# A nanobody against an acyl carrier protein from Belnapia

The site on this Belnapia acyl carrier protein posed a problem of mixed chemistry. A largely helical surface set hydroxyl groups, an aromatic ring and aliphatic side chains close to charged residues, so a partner had to cover the greasy parts without stranding the polar ones. All structures and binding outcomes here were computed predictions, with no experimental measurement behind them.

Target sequence: MLHETVRNVLRRIDDVASSVDTLGNDADLFEAGLSSYGTVEVMVGLESALGIEFPEQMLTRDTFSSINALVRVLQTLRPATAMPAAGSDAVDANGWPVATETAR

Starting nanobody: QVQLQESGGGLVQAGGSLRLSCAASGSTSNINDMGWYRQAPGKQRELVAAIESDGSIRYANSVKGRFTISRDNAANTVYLQMNSLKPEDTAVYYCNVLRLYGGFTFRIYWGQGTQVTVSS

Structure prediction before any mutation:
């Protein structure tokens, strides 16, 4: 389900739309043509489709490097999979880590 | 650490024009891409236009031929010229910028949004 959601978002992004159906789950998206601004489009598309927000610390090239990389991060962000598994005591009412206040 | 100041929104009659501006200030040395999204009531936020550091430009199909994006790199400012406005262009318009650090880390900053209302 998450893999198909990610592929659906990628299909709407001109950078990679023509190759999404042939890309393997571990294929490098930047080598497949995803541009720097294409990462903004992926982020916004996934946030809209899943009702989530990407935390700032996850905005890295590695996060957007492949379909599997995105799925791995999304599993930690979704309400059912975002339960704190390690290192965090605080969650909001939807089960998300309350990460912004721990910075200082 | 990047602040975005949007301007140029307002009320305009169908067929009219508006020019949006968004100036970035603060730590602006690594701004790579600049763009505009919009969100109408009851709809998802959608891309309107973007311009990358190499001059590459993209537009949403619904605005092609009517809207023009440009940027002034010295002023770290992005513009959106909106011509032939239609009631369906009514939305809050959000500027964004992408800062890129060494190709490994990026930051995305959003403006507070400016309302554009197109009356029929």
């Amino acid at each position: 389900m998450l893999h198909e959601t990610v592929r659906n978002v990628l299909r709407r992004i001109d950078d990679v739309a023509s190759s999404v159906d042939t890309l393997g789950n571990d294929a490098d998206l930047f080598e497949a043509g995803l541009s720097s601004y294409g990462t903004v489009e992926v982020m916004v598309g996934l946030e809209s489709a899943l009702g989530i927000e990407f935390p700032e610390q996850m905005l890295t090239r590695d996060t957007f490097s492949s379909i599997n990389a995105l799925v791995r991060v999304l599993q930690t962000l979704r309400p059912a999979t975002a339960m704190p598994a390690a290192g965090s005591d605080a969650v909001d009412a939807n089960g998300w880590p309350v990460a912004t206040e721990t910075a200082r | 650490q990047v602040q975005l100041q949007e301007s140029g929104g307002g009320l305009v009659q169908a067929g009219g024009s508006l020019r949006l501006s968004c100036a970035a200030s603060g730590s602006t040395s690594n701004i790579n891409d600049m763009g505009w999204y919009r969100q109408a009531p009851g709809k998802q936020r959608e891309l309107v236009a973007a311009i990358e550091s190499d001059g590459s430009i993209r537009y949403a199909n619904s605005v092609k031929g009517r809207f023009t994006i440009s940027r002034d790199n010295a002023a770290n400012t992005v513009y959106l010229q909106m011509n032939s406005l239609k009631p369906e262009d009514t939305a809050v318009y959000y500027c964004n910028v992408l800062r890129l650090y060494g190709g490994f880390t990026f930051r995305i900053y959003w403006g507070q949004g400016t309302q554009v209302t197109v009356s029929s």

Residues were numbered sequentially along each chain, without an antibody scheme, and both chains had a Y37. Each mutant was made from the best design so far, called the template, and compared with it. Every swap was in the binder.

## D33N and E52N

Following D33N in CDR1 and E52N in CDR2, the binder was predicted to bind far less tightly. D33 had hydrogen-bonded to target S36 and the backbone of target Y37, and E52 to target S35. The mutant could not be placed reliably, leaving open which lost carboxylate mattered.

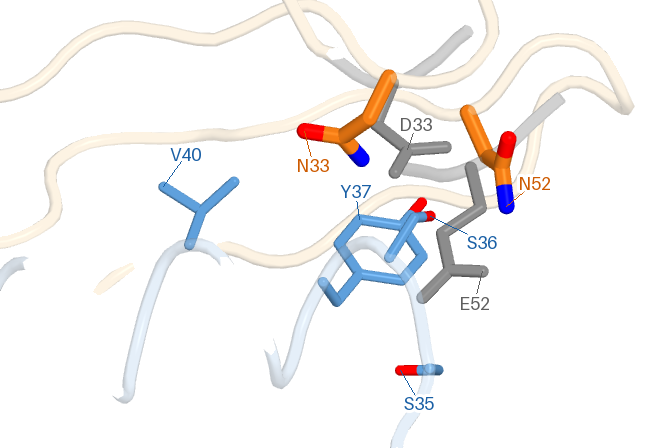
D33N and E52N near target S35, S36, Y37 and V40, with old side chains gray, new ones orange and target residues blue. These views use one predicted model apiece and draw its polar contacts as dashes; some don't hold up in repeat predictions, and the text doesn't count them.

## N32F and F106L

Versus the template, the variant with N32F in CDR1 and F106L in CDR3 was probably much the weaker binder. N32 had hydrogen-bonded to target S36, while F106 had rested against target T39, L59, T60 and F64. A polar group and an aromatic ring disappeared together, and no trustworthy complex emerged to separate their effects.

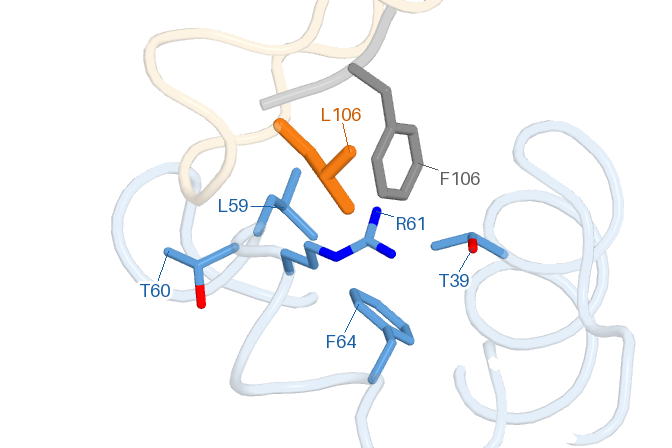
F106L beside target T39, L59, T60, R61 and F64.

## A50G and L98M

Pairing A50G in CDR2 with L98M in CDR3 sharply weakened predicted affinity. Without the alanine methyl, position 50 only grazed target Y37. Methionine kept leucine's contact with target S36 but lost target V40. Either gap in the nonpolar packing could have been costly.

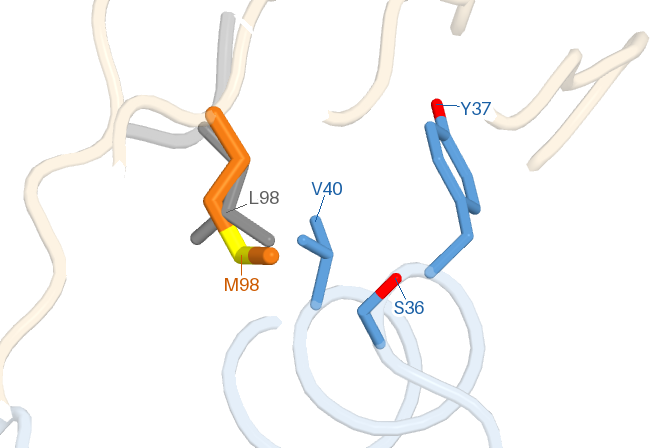
L98M beside target S36, Y37 and V40.

## F104D

With F104D in CDR3, the binder was expected to track the template closely. Position 104 hydrogen-bonded to target R61 backbone to backbone, which aspartate did just as phenylalanine had. The ring therefore seemed dispensable, although binder F106 lost contact with target T39. The template was unchanged.

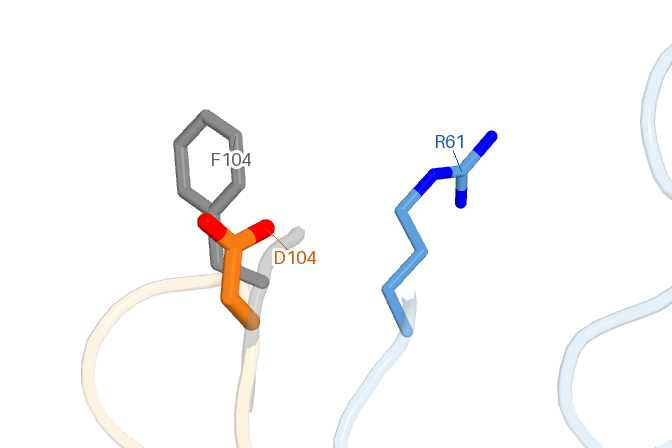
F104D beside target R61.

## E52Y and I108V

The variant with E52Y in CDR2 and I108V in CDR3 was set aside as a far poorer predicted binder. Tyrosine retained the hydrogen bond to target S35, and valine still met target V40 and M43. Binder R58, however, lost its own bond to S35 while gaining a salt bridge to target D14. The bulkier, uncharged residue 52 may have disturbed this network, though neither swap was isolated.

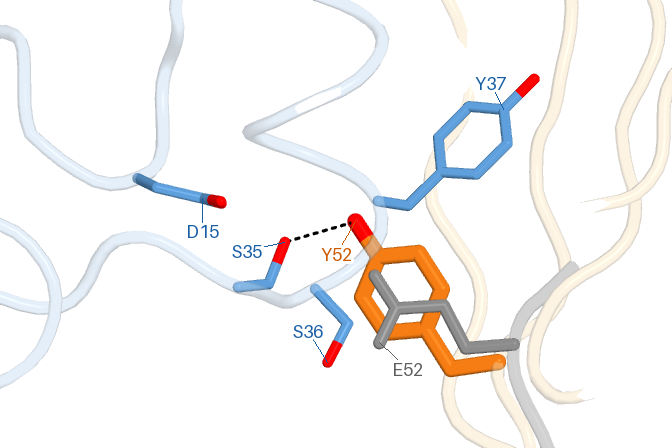
E52Y beside target D15, S35, S36 and Y37.

## D33W and F106Y

After D33W in CDR1 and F106Y in CDR3, modelled binding was less tight. Tyrosine kept the contacts of F106 and added target F30 and R61. Tryptophan still bonded to target S36, but no longer to the backbone of target Y37, and binder N32 and E52 lost their hydrogen bonds to the target serines. Broader packing apparently did not repay these polar losses.

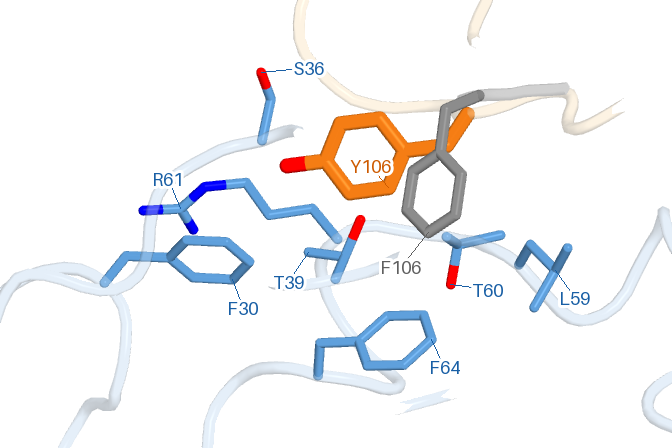
F106Y among target F30, S36, T39, L59, T60, R61 and F64.

## N32K

Against the template, the CDR1 mutant N32K was probably an equally good binder. Lysine preserved the hydrogen bond to target S36 and also leaned against that residue, suggesting room for another polar donor. CDR3 gained some contacts and lost others, and the swap was not kept.

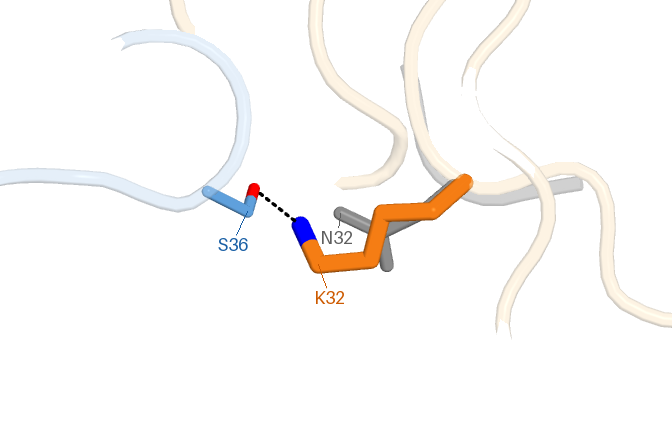
N32K beside target S36.

## L98V and R107Y

Together, the CDR3 swaps L98V and R107Y lowered predicted affinity. The shorter valine touched target Y37 instead of target S36 and V40. R107 had formed a salt bridge with target E56, whereas neutral tyrosine found no lasting partner. Either change could have contributed.

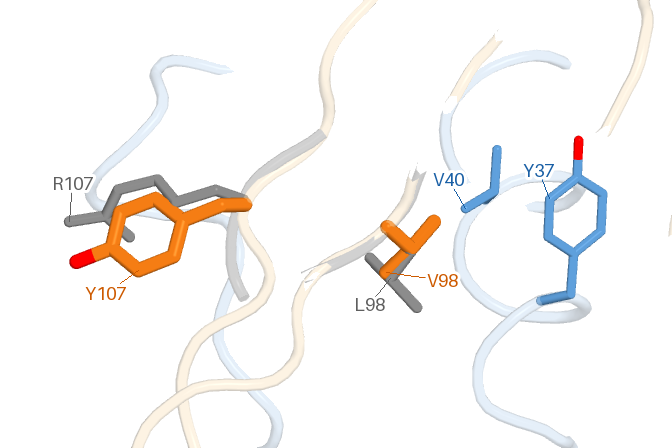
L98V and R107Y with target Y37 and V40, the old binder overlaid on the new pose.

## D33L

Carrying D33L in CDR1, the binder was expected to underperform the template badly. Leucine lay against target S36, Y37 and V40, but its side chain could not accept the hydrogen bonds that aspartate had. Binder Y37 and A50 also lost contact with target Y37. This lone swap suggested that position 33 needed polar pairing more than nonpolar surface.

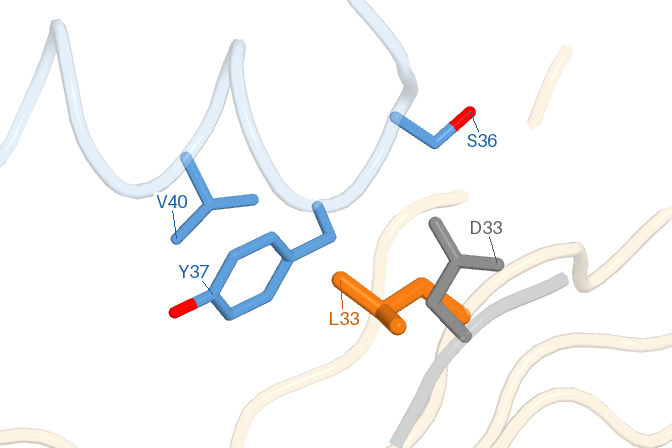
D33L beside target S36, Y37 and V40.

## R107F

The CDR3 variant R107F was dropped, as it was predicted to bind worse. Phenylalanine gave up the salt bridge and packing with target E56 and made no persistent contact in return. As with tyrosine, an uncharged ring seemed a poor substitute opposite a carboxylate.

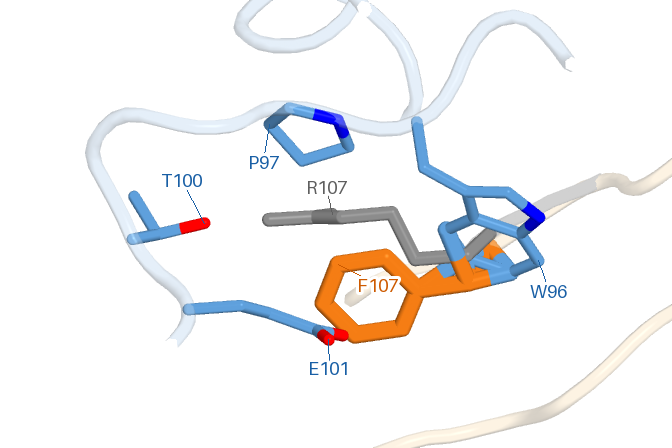
R107F with target W96, P97, T100 and E101, the old binder overlaid on the new pose.

## D33L and L98F

With D33L in CDR1 and L98F in CDR3, the binder was computed to hold the target less tightly. Leucine again forfeited the hydrogen bonds of D33, and phenylalanine traded target V40 for T39 while still touching S36. The penalty was milder than for D33L alone, so the ring may have partly compensated.

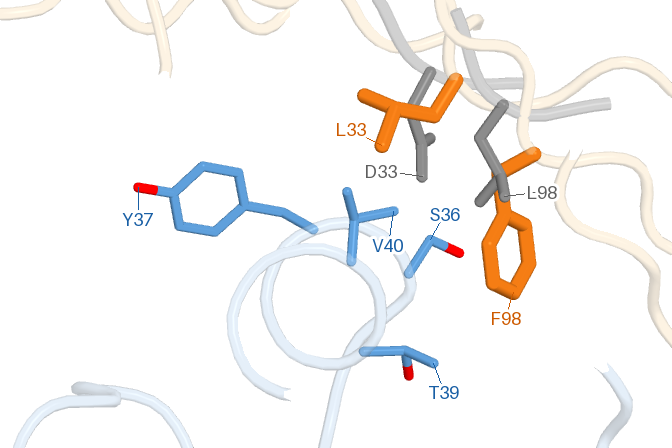
L98F and D33L beside target S36, Y37, T39 and V40.

## G103W and T105V

Relative to the template, the CDR3 mutant G103W with T105V was probably the weaker binder. Tryptophan merely brushed target R61, as glycine had, and valine lost threonine's faint contact with target L59 and T60. Such small contact changes explained little; altered loop flexibility was one possibility.

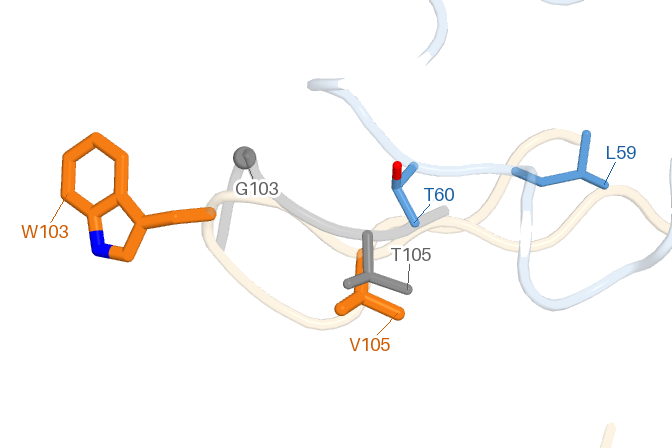
G103W and T105V near target L59 and T60.

## F104D and T105S

Combining F104D and T105S in CDR3 improved predicted affinity, and this mutant became the template. Aspartate kept the backbone bond to target R61 and now packed against that residue, with no salt bridge seen. Serine, like threonine, scarcely reached target L59 and T60. Since F104D alone had been neutral, the gain presumably required the smaller residue 105, by itself or with the aspartate.

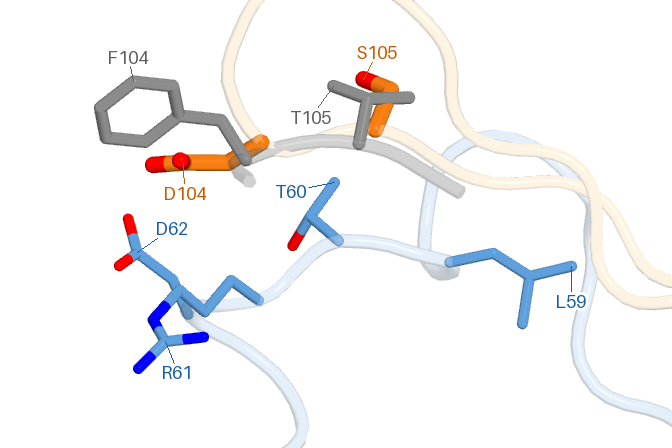
F104D and T105S near target L59, T60, R61 and D62.

## R99K

With R99K added in CDR3, the binder was expected to outbind the template, and the swap was carried forward with F104D and T105S. Neither arginine nor lysine touched the target consistently, and the positive charge was conserved. The contacts did not explain the gain.

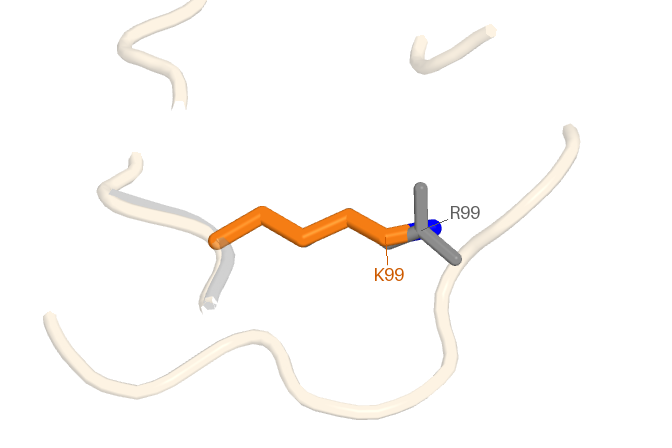
R99K, with the old binder overlaid on the new pose and no target residue close enough to draw.

## R58H and S105G

The variant with R58H in CDR2 and S105G in CDR3 was discarded, its modelled binding being far worse. Shorter, mostly neutral histidine touched target D14 and Y37 but lost arginine's salt bridges to target D15 and E41 and its hydrogen bond to target S35. Binder E52 and N96 lost hydrogen bonds too, and binder D104 approached the like charge of target D62. Glycine remained peripheral, so R58H was the likelier cause, though untested alone.

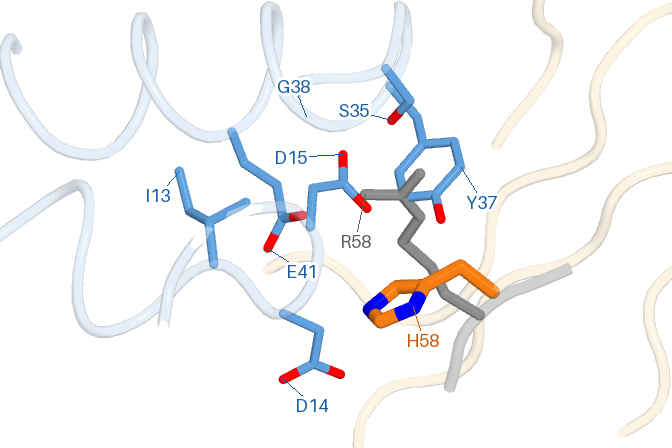
R58H among target I13, D14, D15, S35, Y37, G38 and E41.

## I57T

Following I57T in CDR2, the binder was predicted to bind about as tightly as the template, which stayed in place. Although next to binder R58, neither isoleucine nor threonine engaged the target steadily, which probably explained the tolerance for added polarity.

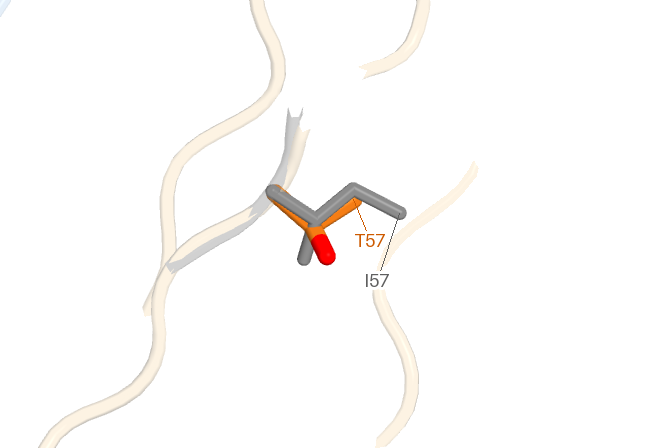
I57T, with the old binder overlaid on the new pose and no target residue close enough to draw.

## D33Y and G35E

Compared with the template, the CDR1 mutant D33Y with G35E was probably a much weaker binder. D33 had bonded to target S36 and Y37, and G35 had just skimmed that tyrosine. No dependable pose was found. Crowding by the larger side chains was plausible, as was the cost of losing the aspartate.

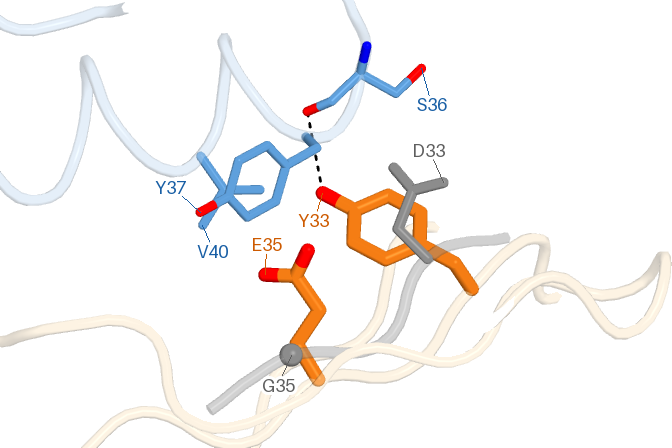
D33Y and G35E near target S36, Y37 and V40.

## Y101F

The CDR3 swap Y101F left predicted affinity essentially as it was and was not adopted. Neither ring made sustained contact with the target, so removing the hydroxyl apparently cost nothing at the interface.

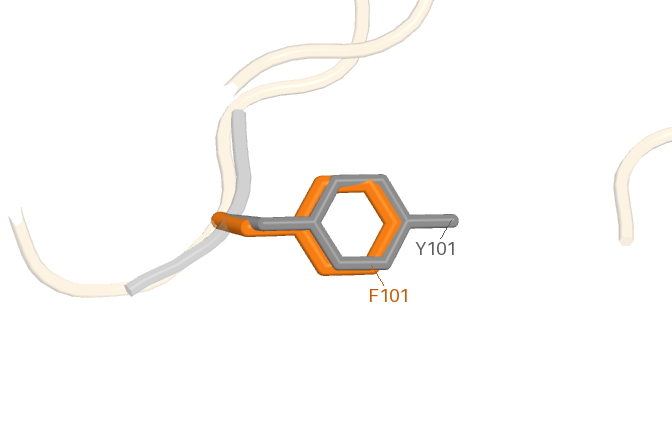
Y101F, with no target residue close enough to draw.

## D33S and E52Y

Bearing D33S in CDR1 and E52Y in CDR2, the binder was expected to fall far short of the template. Tyrosine preserved the contacts of E52 with target S35 and Y37, but serine lost the hydrogen bonds of D33 and hardly reached target Y37. A short hydroxyl seemed unable to replace the carboxylate, although E52Y had also appeared in an earlier poor mutant and may have shared the blame.

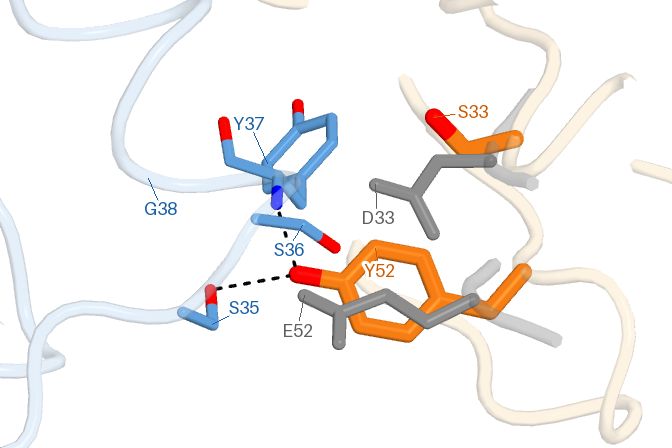
E52Y and D33S beside target S35, S36, Y37 and G38.

## The resulting design and its site

The best design carried R99K, F104D and T105S. It was predicted to bind far better than the starting nanobody, through a confidently modelled interface.

Final sequence: QVQLQESGGGLVQAGGSLRLSCAASGSTSNINDMGWYRQAPGKQRELVAAIESDGSIRYANSVKGRFTISRDNAANTVYLQMNSLKPEDTAVYYCNVLKLYGGDSFRIYWGQGTQVTVSS

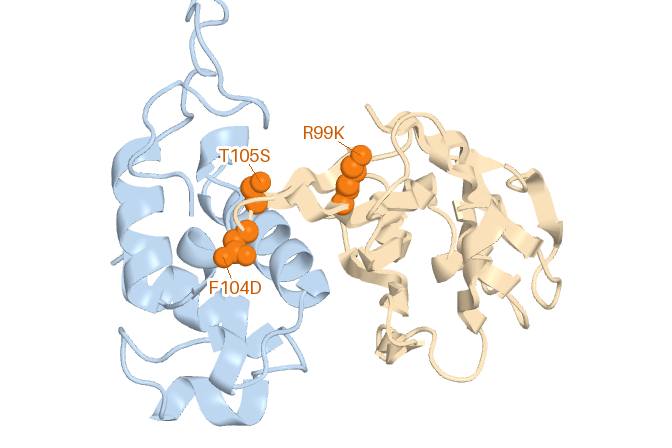
The final complex, with the target pale blue, the binder pale orange and side chains differing from the start as orange spheres.

The predictions favored preserving the polar network around target S35, S36 and Y37. Aspartate suited binder position 33, where every replacement came with weaker predicted binding, and position 32 accepted asparagine or lysine. Binder E52 and the long, cationic R58 also appeared worth keeping, although that evidence came from paired swaps. Binder R107 supplied the positive charge opposite target E56.

Nonpolar contacts completed the modelled interface. Binder Y37, L47 and A50 surrounded target Y37, to which binder N96 hydrogen-bonded. Binder L98, I108 and W110 covered target V40, M43 and V44, while binder F106 lay against target L59, T60 and F64.

The predicted gains came from the margins of CDR3, with lysine at 99 and aspartate and serine together at 104 and 105. The predictions argued against exchanging paired charges or hydrogen bonds for hydrophobic bulk, and against thinning the packing around target Y37 and V40.